Biochemist: What is the target, and where does the binder sit?

Structural biologist: It is an EthD domain-containing protein from Hypocreales. The modelled site is a helical surface with neighbouring strands and loops. All structures and binding effects here are computed, not measured.

Biochemist: The target sequence is: MMKAYYFLWRRTGMDRNEFIDYYEKPHVDLIILNVPKHDDFRRNYPAWDRSNTADPGLPPFDALTAITYESPAKFSEALATFYSQPFNQIVVEDELRFLDRSRMKFVMVDEIIDQVPENEWRPAPVVVEGAKLIRLIRRPAALDAAEFRKAYESLQAPVIRSAVSSFVDYRRNYVRGSDSHNFTTLELQNDLDRHSVVACDLIEELCFASSADADAALRALDSVGVRTPLLTGMLGRSAIICDQRLRAI

The starting nanobody, numbered sequentially along its chain, is: EVQLLESGGGEVQPGGSLRLSCAASGSTGRVLLMSWYRQAPGKQREWVSTIMGNGFTIYAESVKGRFTISRDNAKNTLYLQMSSLRAEDTAVYYCARIIRDPGNPLLGYQYWGQGTLVTVKP

The two are predicted to dock like this:
């Protein structure tokens, strides 16, 4: 499986409800009709007023979209379709109707589903509004990406699991291809990433049976902290309550 | 005008190795991604590998662990290092690039090379 996230900001002069309505209907219809089958296509809309944002380096986004492809071949086919003409022009012009494309960010991730074997994939459950929590984490400057993943999986993930045991689904998504969050070391830049790098090494998703459970988990995570000296200096512990949308593909 | 030229194809024994090259010439915009494809006789063209602008590499399952995609930006050249070659790897190999439209930087176009033949003897 291959997974990607898109960080999206709405167009200037558009309110949140107009943004969601355009994304969910005209834009999703365009994608579903023209892009090769995804295994999962989720739009997460932050409820920033119910969220804990501890990272001043991450401006409030309007959507965090997660797309999962069954294979690298399907991902490559989707990219080729996106850049084919006339569809590339059509989709870019449609995005300009509701997005600030100058702020759009794209990351590839390695997904780990908590207590599920790495070679076994399943879709996350559909949950009610306000019953999903997304955390954005930056690694300590002293650790590289591989050291951070190893330390987080062995030392921090068990602490999260114990502290918020009410989740019905828990996923850790480690961001690929970041080196100290500095894209200036890349020889070529992907057009989808051209405007900025998300200062994020881990995107955690927790699903709950109710919004009350998600609110309780938000408070529990505030008290958990960092359990190991190796993770001292871990930043960006934003905990974001999200309204999720899913349309079948 | 962008032109892509593959080289390095030829005949090898099973278990052998080859390195394919794809040199780009002409005026090129910003490259978004580069790929290798192959087409065996009587079959449809299939995707082999991609390297993205941020350096991410992805591989078809049939070649993962045997093939390595890489690039040299100073030479404007894409490579495919093939090892542990098998008879089913016999195909014409094509390189491809997606390049930003210089007239509209929001758009991209896909360009193809002419192909290079790889034959793995049975």
């Amino acid at each position: 499986m291959m997974k990607a996230y898109y960080f999206l900001w709405r167009r200037t002069g558009m309110d949140r409800n107009e943004f969601i309505d355009y994304y969910e209907k005209p834009h999703v219809d365009l994608i579903i009709l023209n892009v090769p089958k995804h295994d999962d296509f989720r739009r997460n809309y932050p409820a920033w007023d119910r969220s804990n944002t501890a990272d001043p380096g991450l401006p409030p986004f309007d959507a965090l979209t997660a797309i999962t492809y069954e294979s690298p071949a399907k991902f490559s086919e989707a990219l080729a379709t996106f850049y084919s003409q006339p569809f590339n022009q059509i989709v870019v012009e449609d995005e300009l109707r509701f997005l600030d494309r100058s702020r759009m960010k794209f990351v590839m991730v390695d997904e780990i589903i908590d207590q599920v074997p790495e070679n076994e994939w399943r879709p996350a459950p559909v949950v009610v509004e306000g019953a999903k929590l997304i955390r954005l984490i930056r690694r300590p400057a002293a650790l590289d990406a591989a050291e951070f993943r190893k330390a987080y999986e062995s030392l921090q993930a068990p602490v999260i699991r114990s502290a918020v045991s009410s989740f019905v689904d828990y996923r850790r998504n480690y961001v690929r291809g970041s080196d100290s969050h500095n894209f200036t070391t890349l020889e070529l830049q992907n057009d989808l990433d051209r405007h900025s790098v998300v200062a994020c090494d881990l995107i955690e998703e927790l699903c709950f049976a109710s919004s009350a459970d998600a609110d309780a988990a938000l408070r529990a995570l505030d008290s958990v902290g960092v359990r190991t000296p190796l993770l001292t200096g871990m930043l960006g512990r934003s905990a974001i309550i999200c309204d999720q949308r899913l349309r079948a593909i | 005008e962008v032109q892509l030229l593959e080289s390095g194809g030829g005949e090898v024994q099973p278990g052998g190795s080859l390195r394919l090259s794809c040199a780009a010439s002409g005026s090129t915009g910003r490259v978004l991604l580069m790929s290798w494809y192959r087409q065996a006789p009587g079959k449809q063209r299939e995707w082999v590998s991609t390297i993205m602008g941020n350096g991410f590499t992805i591989y078809a399952e049939s070649v993962k662990g045997r093939f390595t995609i890489s690039r040299d930006n100073a030479k404007n050249t894409l490579y495919l290092q093939m090892s542990s070659l098998r008879a089913e790897d016999t195909a014409v190999y094509y390189c491809a690039r997606i390049i930003r439209d210089p007239g509209n930087p929001l758009l991209g176009y896909q360009y193809w090379g002419q192909g290079t033949l790889v034959t793995v003897k049975p």

What comes of changing isoleucine 98 to phenylalanine and arginine 100 to tryptophan in its CDR3?

Structural biologist: The starting design has no reliable pose, so the original contacts are unknown. The variant ranks worse and is dropped. Its pose is also uncertain, leaving the result unexplained.

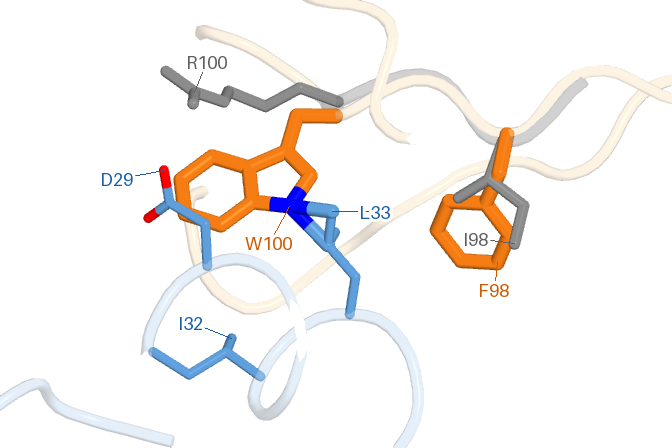
Isoleucine 98 to phenylalanine and arginine 100 to tryptophan, with the old binder overlaid on the new pose: old side chains gray, new ones orange, and target Asp29, Ile32 and Leu33 blue. Dashes in these pictures mark polar contacts in a single prediction; some don't hold up in repeat predictions, and the text doesn't count them.

Biochemist: And leucine 32 to serine, in CDR1?

Structural biologist: Leu32 has no assignable partner. The substitution is expected to enhance affinity and gives us a new working design. Ser32 hydrogen-bonds to target Asp193, which may help settle the pose.

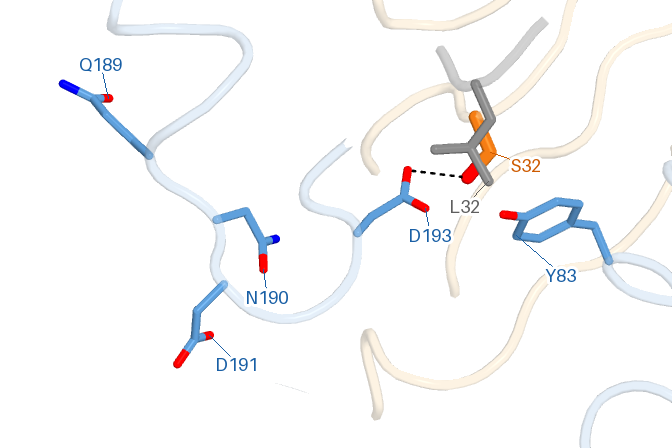
Leucine 32 to serine, with target Tyr83 and Asp193.

Biochemist: What about reverting serine 32 to leucine while changing leucine 106 to arginine in CDR3?

Structural biologist: Ser32 bonds to target Asp193, and Leu106 rests against target Val92. This step ranks far worse, so we discard it. No dependable pose remains; the lost hydroxyl or a charge beside valine could be responsible.

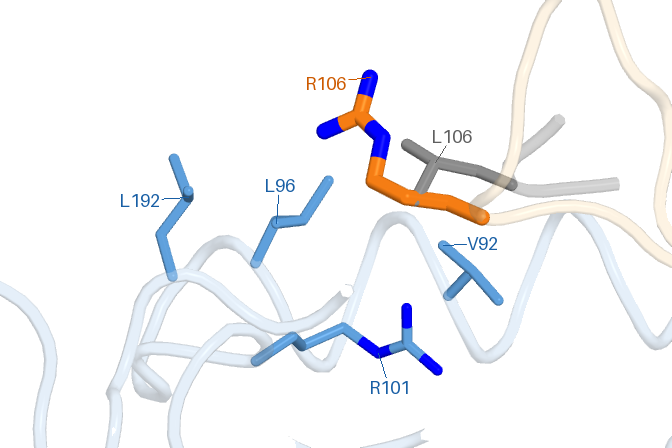
Leucine 106 to arginine, with target Val92, Leu96 and Arg101.

Biochemist: How about glycine 55 to proline in CDR2, with leucine 106 to phenylalanine?

Structural biologist: Gly55 has no consistent partner, while Leu106 meets target Val92. The variant is predicted to bind better, and both substitutions stay. Phe106 lies against target Leu96 and Arg101, whereas Pro55 makes no lasting contact. The ring may cover more surface, or proline may stiffen its loop.

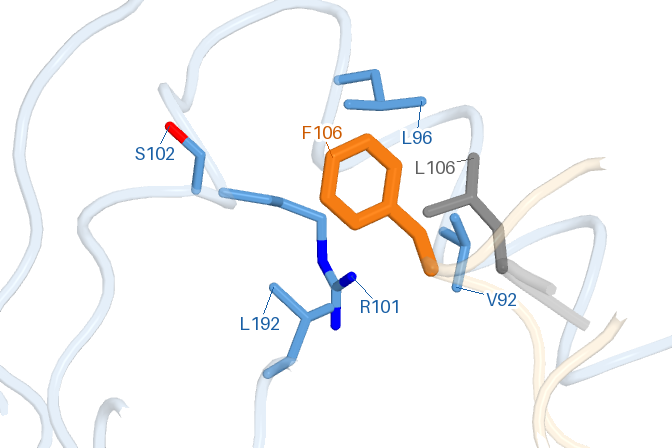
Leucine 106 to phenylalanine, with target Val92, Leu96 and Arg101.

Biochemist: Next, phenylalanine 56 to glutamine and phenylalanine 106 to arginine?

Structural biologist: Phe56, in CDR2, packs against target Met108 and Arg176, and Phe106 against target Leu96 and Arg101. The pair is expected to reduce affinity and is not kept. The pose becomes uncertain, perhaps because both patches suit nonpolar partners.

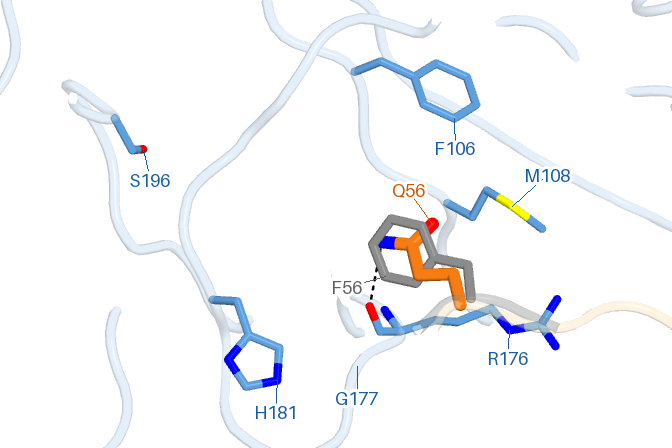
Phenylalanine 56 to glutamine, with target Met108 and Arg176.

Biochemist: What of glycine 53 to histidine and proline 55 to tyrosine?

Structural biologist: Neither CDR2 residue touches the target consistently. This step ranks far worse, so the working design stands. There is no trustworthy pose to explain it, though bulky rings might distort the loop.

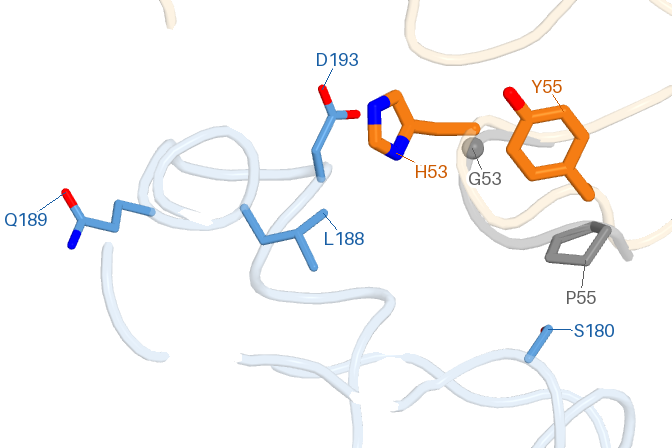
Glycine 53 to histidine and proline 55 to tyrosine, with target Ser180 and Leu188.

Biochemist: And isoleucine 58 to leucine, also in CDR2?

Structural biologist: Ile58 contacts target Met2, Pro72 and Phe75. Predicted affinity is about unchanged, and isoleucine stays. Leucine keeps target Met2 and Phe75 but loses Pro72, while binder Leu33 leaves target Leu79, suggesting those lost contacts matter little here.

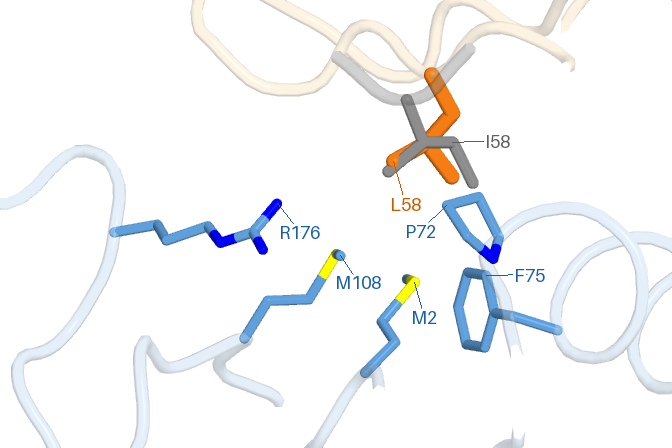
Isoleucine 58 to leucine, with target Met2, Pro72 and Phe75.

Biochemist: What happens with serine 32 to leucine plus phenylalanine 106 to arginine?

Structural biologist: Ser32 now just grazes target Tyr83, and Phe106 covers target Leu96 and Arg101. The variant is predicted to bind worse and is set aside. Like the other Arg106 variants, it cannot be placed reliably. Repulsion from target Arg101 is plausible, but none of these steps isolates it.

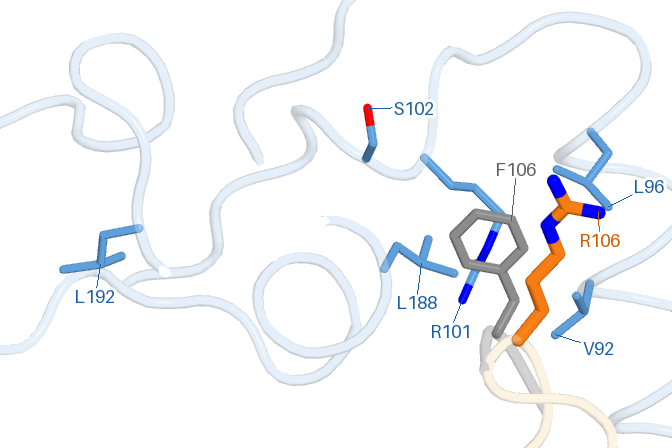
Phenylalanine 106 to arginine, with target Leu96 and Arg101.

Biochemist: And serine 32 to arginine alone?

Structural biologist: Serine has only that light touch on target Tyr83. Arginine ranks better and enters the working design. The pose shifts, yet Arg32 also merely brushes the tyrosine, so its contacts don't explain the gain.

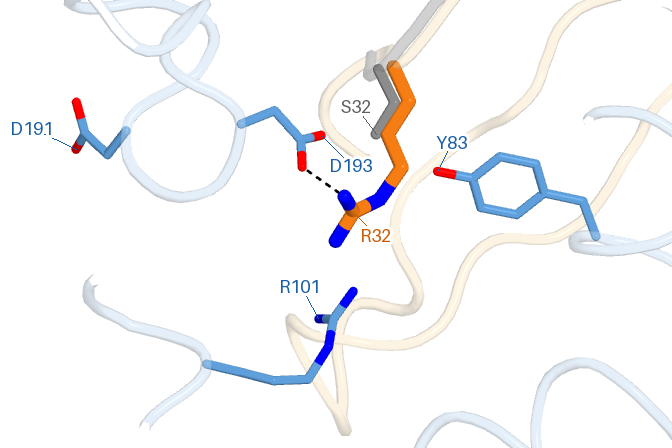
Serine 32 to arginine, with target Tyr83, Asp191 and Asp193.

Biochemist: Suppose we combine arginine 32 to leucine, methionine 52 to leucine, isoleucine 98 to valine and leucine 107 to glycine?

Structural biologist: Arg32 skims target Tyr83, and Ile98 packs against it. Met52 in CDR2 meets target Phe75, while Leu107 in CDR3 lies along target Asn88, Gln89 and Val92. The combination is expected to reduce affinity sharply and is rejected. No clear pose survives. Trimming nonpolar side chains probably costs packing, though no single substitution can be blamed.

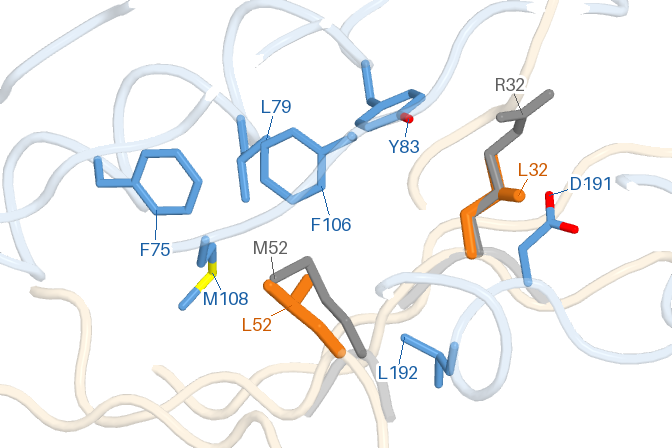
Methionine 52 to leucine and arginine 32 to leucine, with target Phe75, Leu79 and Tyr83.

Biochemist: What does phenylalanine 106 to leucine do by itself?

Structural biologist: The ring sits against target Leu96 and Arg101. Without it, the design is predicted to bind far worse, so Phe106 stays. Leucine reaches target Val92 and Leu96 but not Arg101, suggesting that this particular pose depends on the ring's broader reach.

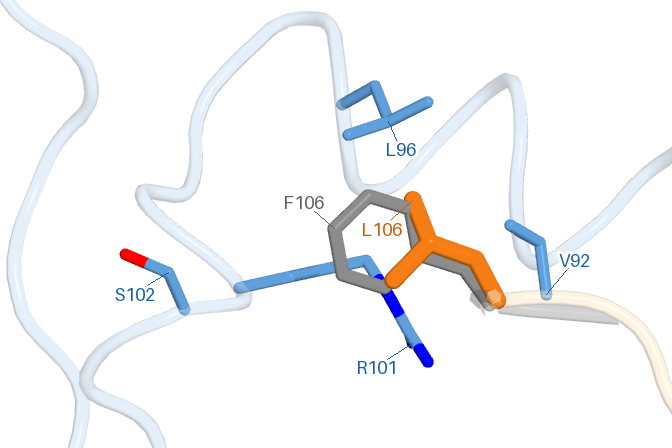
Phenylalanine 106 to leucine, with target Val92, Leu96 and Arg101.

Biochemist: How about arginine 32 to histidine with asparagine 54 to arginine?

Structural biologist: Arg32 only skims target Tyr83, as Asn54 in CDR2 does target Ser180. The pair is expected to enhance affinity and is carried forward. In a shifted pose, His32 packs against and hydrogen-bonds to target Tyr83. Arg54 lies on target Ser180 and Glu187, forming a salt bridge with the latter. Either substitution could be helping. Binder Phe106 also gains target Ser102, although binder Arg100 approaches the like charge of target Arg101.

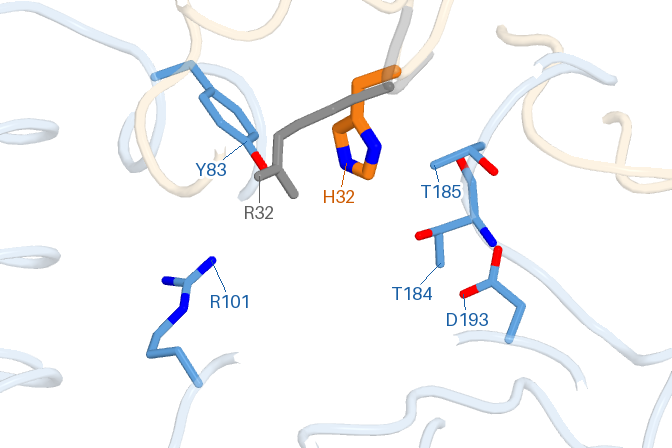
Arginine 32 to histidine, with target Tyr83 and Arg101.

Biochemist: And glycine 53 to tyrosine, isoleucine 98 to phenylalanine, leucine 107 to threonine and glycine 108 to serine?

Structural biologist: Gly53 has no stable partner, Ile98 meets target Tyr83, and Leu107 spans target Asn88, Gln89 and Val92. Gly108 in CDR3 makes a backbone hydrogen bond to target Asn88. This step ranks far worse and is abandoned. The pose is unresolved; crowding by the new rings or loss of leucine's packing might be why.

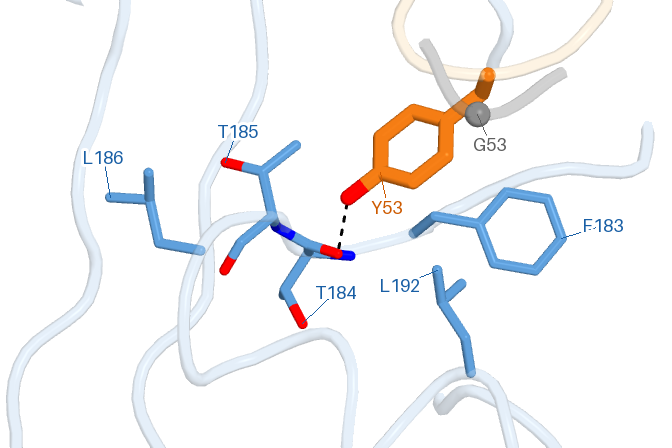
Glycine 53 to tyrosine, with target Phe183, Thr184 and Leu186.

Biochemist: What about histidine 32 to isoleucine, isoleucine 58 to leucine, phenylalanine 106 to leucine and glycine 108 to serine?

Structural biologist: On the target, His32 engages Tyr83; Ile58 meets Met2 and Phe75; Phe106 covers Leu96, Arg101 and Ser102; and Gly108 bonds to Asn88. The variant is predicted to bind better and becomes the working design.

The pose shifts again. Ile32 packs against target Tyr83 and Leu58 keeps isoleucine's partners, but Leu106 only grazes the target. Ser108 hydrogen-bonds to the backbone of target Tyr83 and makes backbone hydrogen bonds with target Gln85 and Asn88. Binder Leu33, Thr50 and Arg100 gain target Leu79, Ser76 and Asp191, respectively, while Met52 loses target Phe75 and Leu107 loses target Asn88. The new contacts may offset the missing ring, but no substitution earns the credit alone.

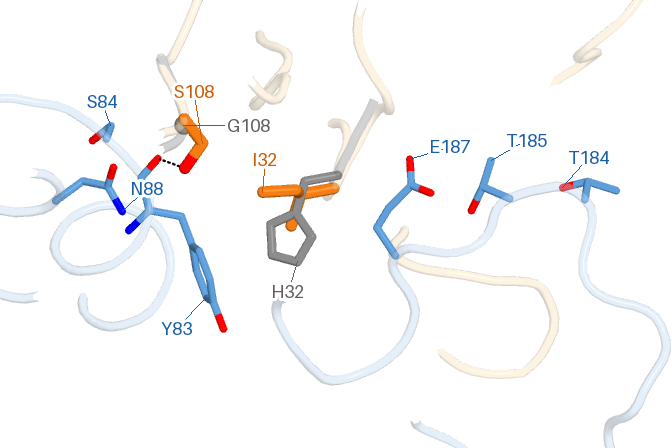
Histidine 32 to isoleucine and glycine 108 to serine, with target Tyr83, Ser84 and Asn88.

Biochemist: Which design comes out best overall?

Structural biologist: That one, which ranks far better than the start and has a confidently predicted interface. It carries Ile32, Arg54, Pro55, Leu58 and Ser108, with the original Leu106 restored: EVQLLESGGGEVQPGGSLRLSCAASGSTGRVILMSWYRQAPGKQREWVSTIMGRPFTLYAESVKGRFTISRDNAKNTLYLQMSSLRAEDTAVYYCARIIRDPGNPLLSYQYWGQGTLVTVKP

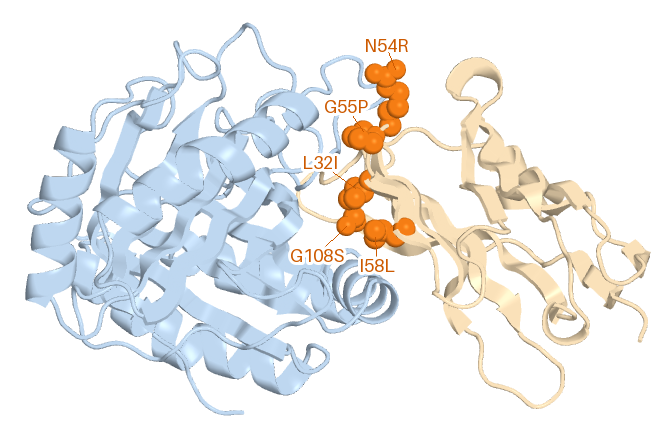
The final complex, with the target pale blue, the binder pale orange and side chains that differ from the start as orange spheres.

Biochemist: So what does this target want from a binder?

Structural biologist: The predictions favor nonpolar packing supported by hydrogen bonds. Binder Ile32 and Ile98 meet target Tyr83, Leu33 and Met52 meet target Leu79, Leu58 covers target Met2 and Phe75, and Leu107 covers target Gln89 and Val92. Aromatic rings contribute too: Phe56 against target Met108 and Arg176, and framework Trp47 against target Pro72, Ala73 and Ser76. Small hydroxyl residues at binder positions 50 and 108 supply hydrogen bonds, and Arg100 forms a salt bridge with target Asp191, whereas Arg54's earlier bridge does not persist.

The predictions disfavor combinations that put bulk at binder position 53, phenylalanine at 98, glutamine at 56, arginine at 106 or a smaller residue at 107. Position 106 depends on context: giving up its ring is costly alone, yet tolerated alongside substitutions that rearrange the interface.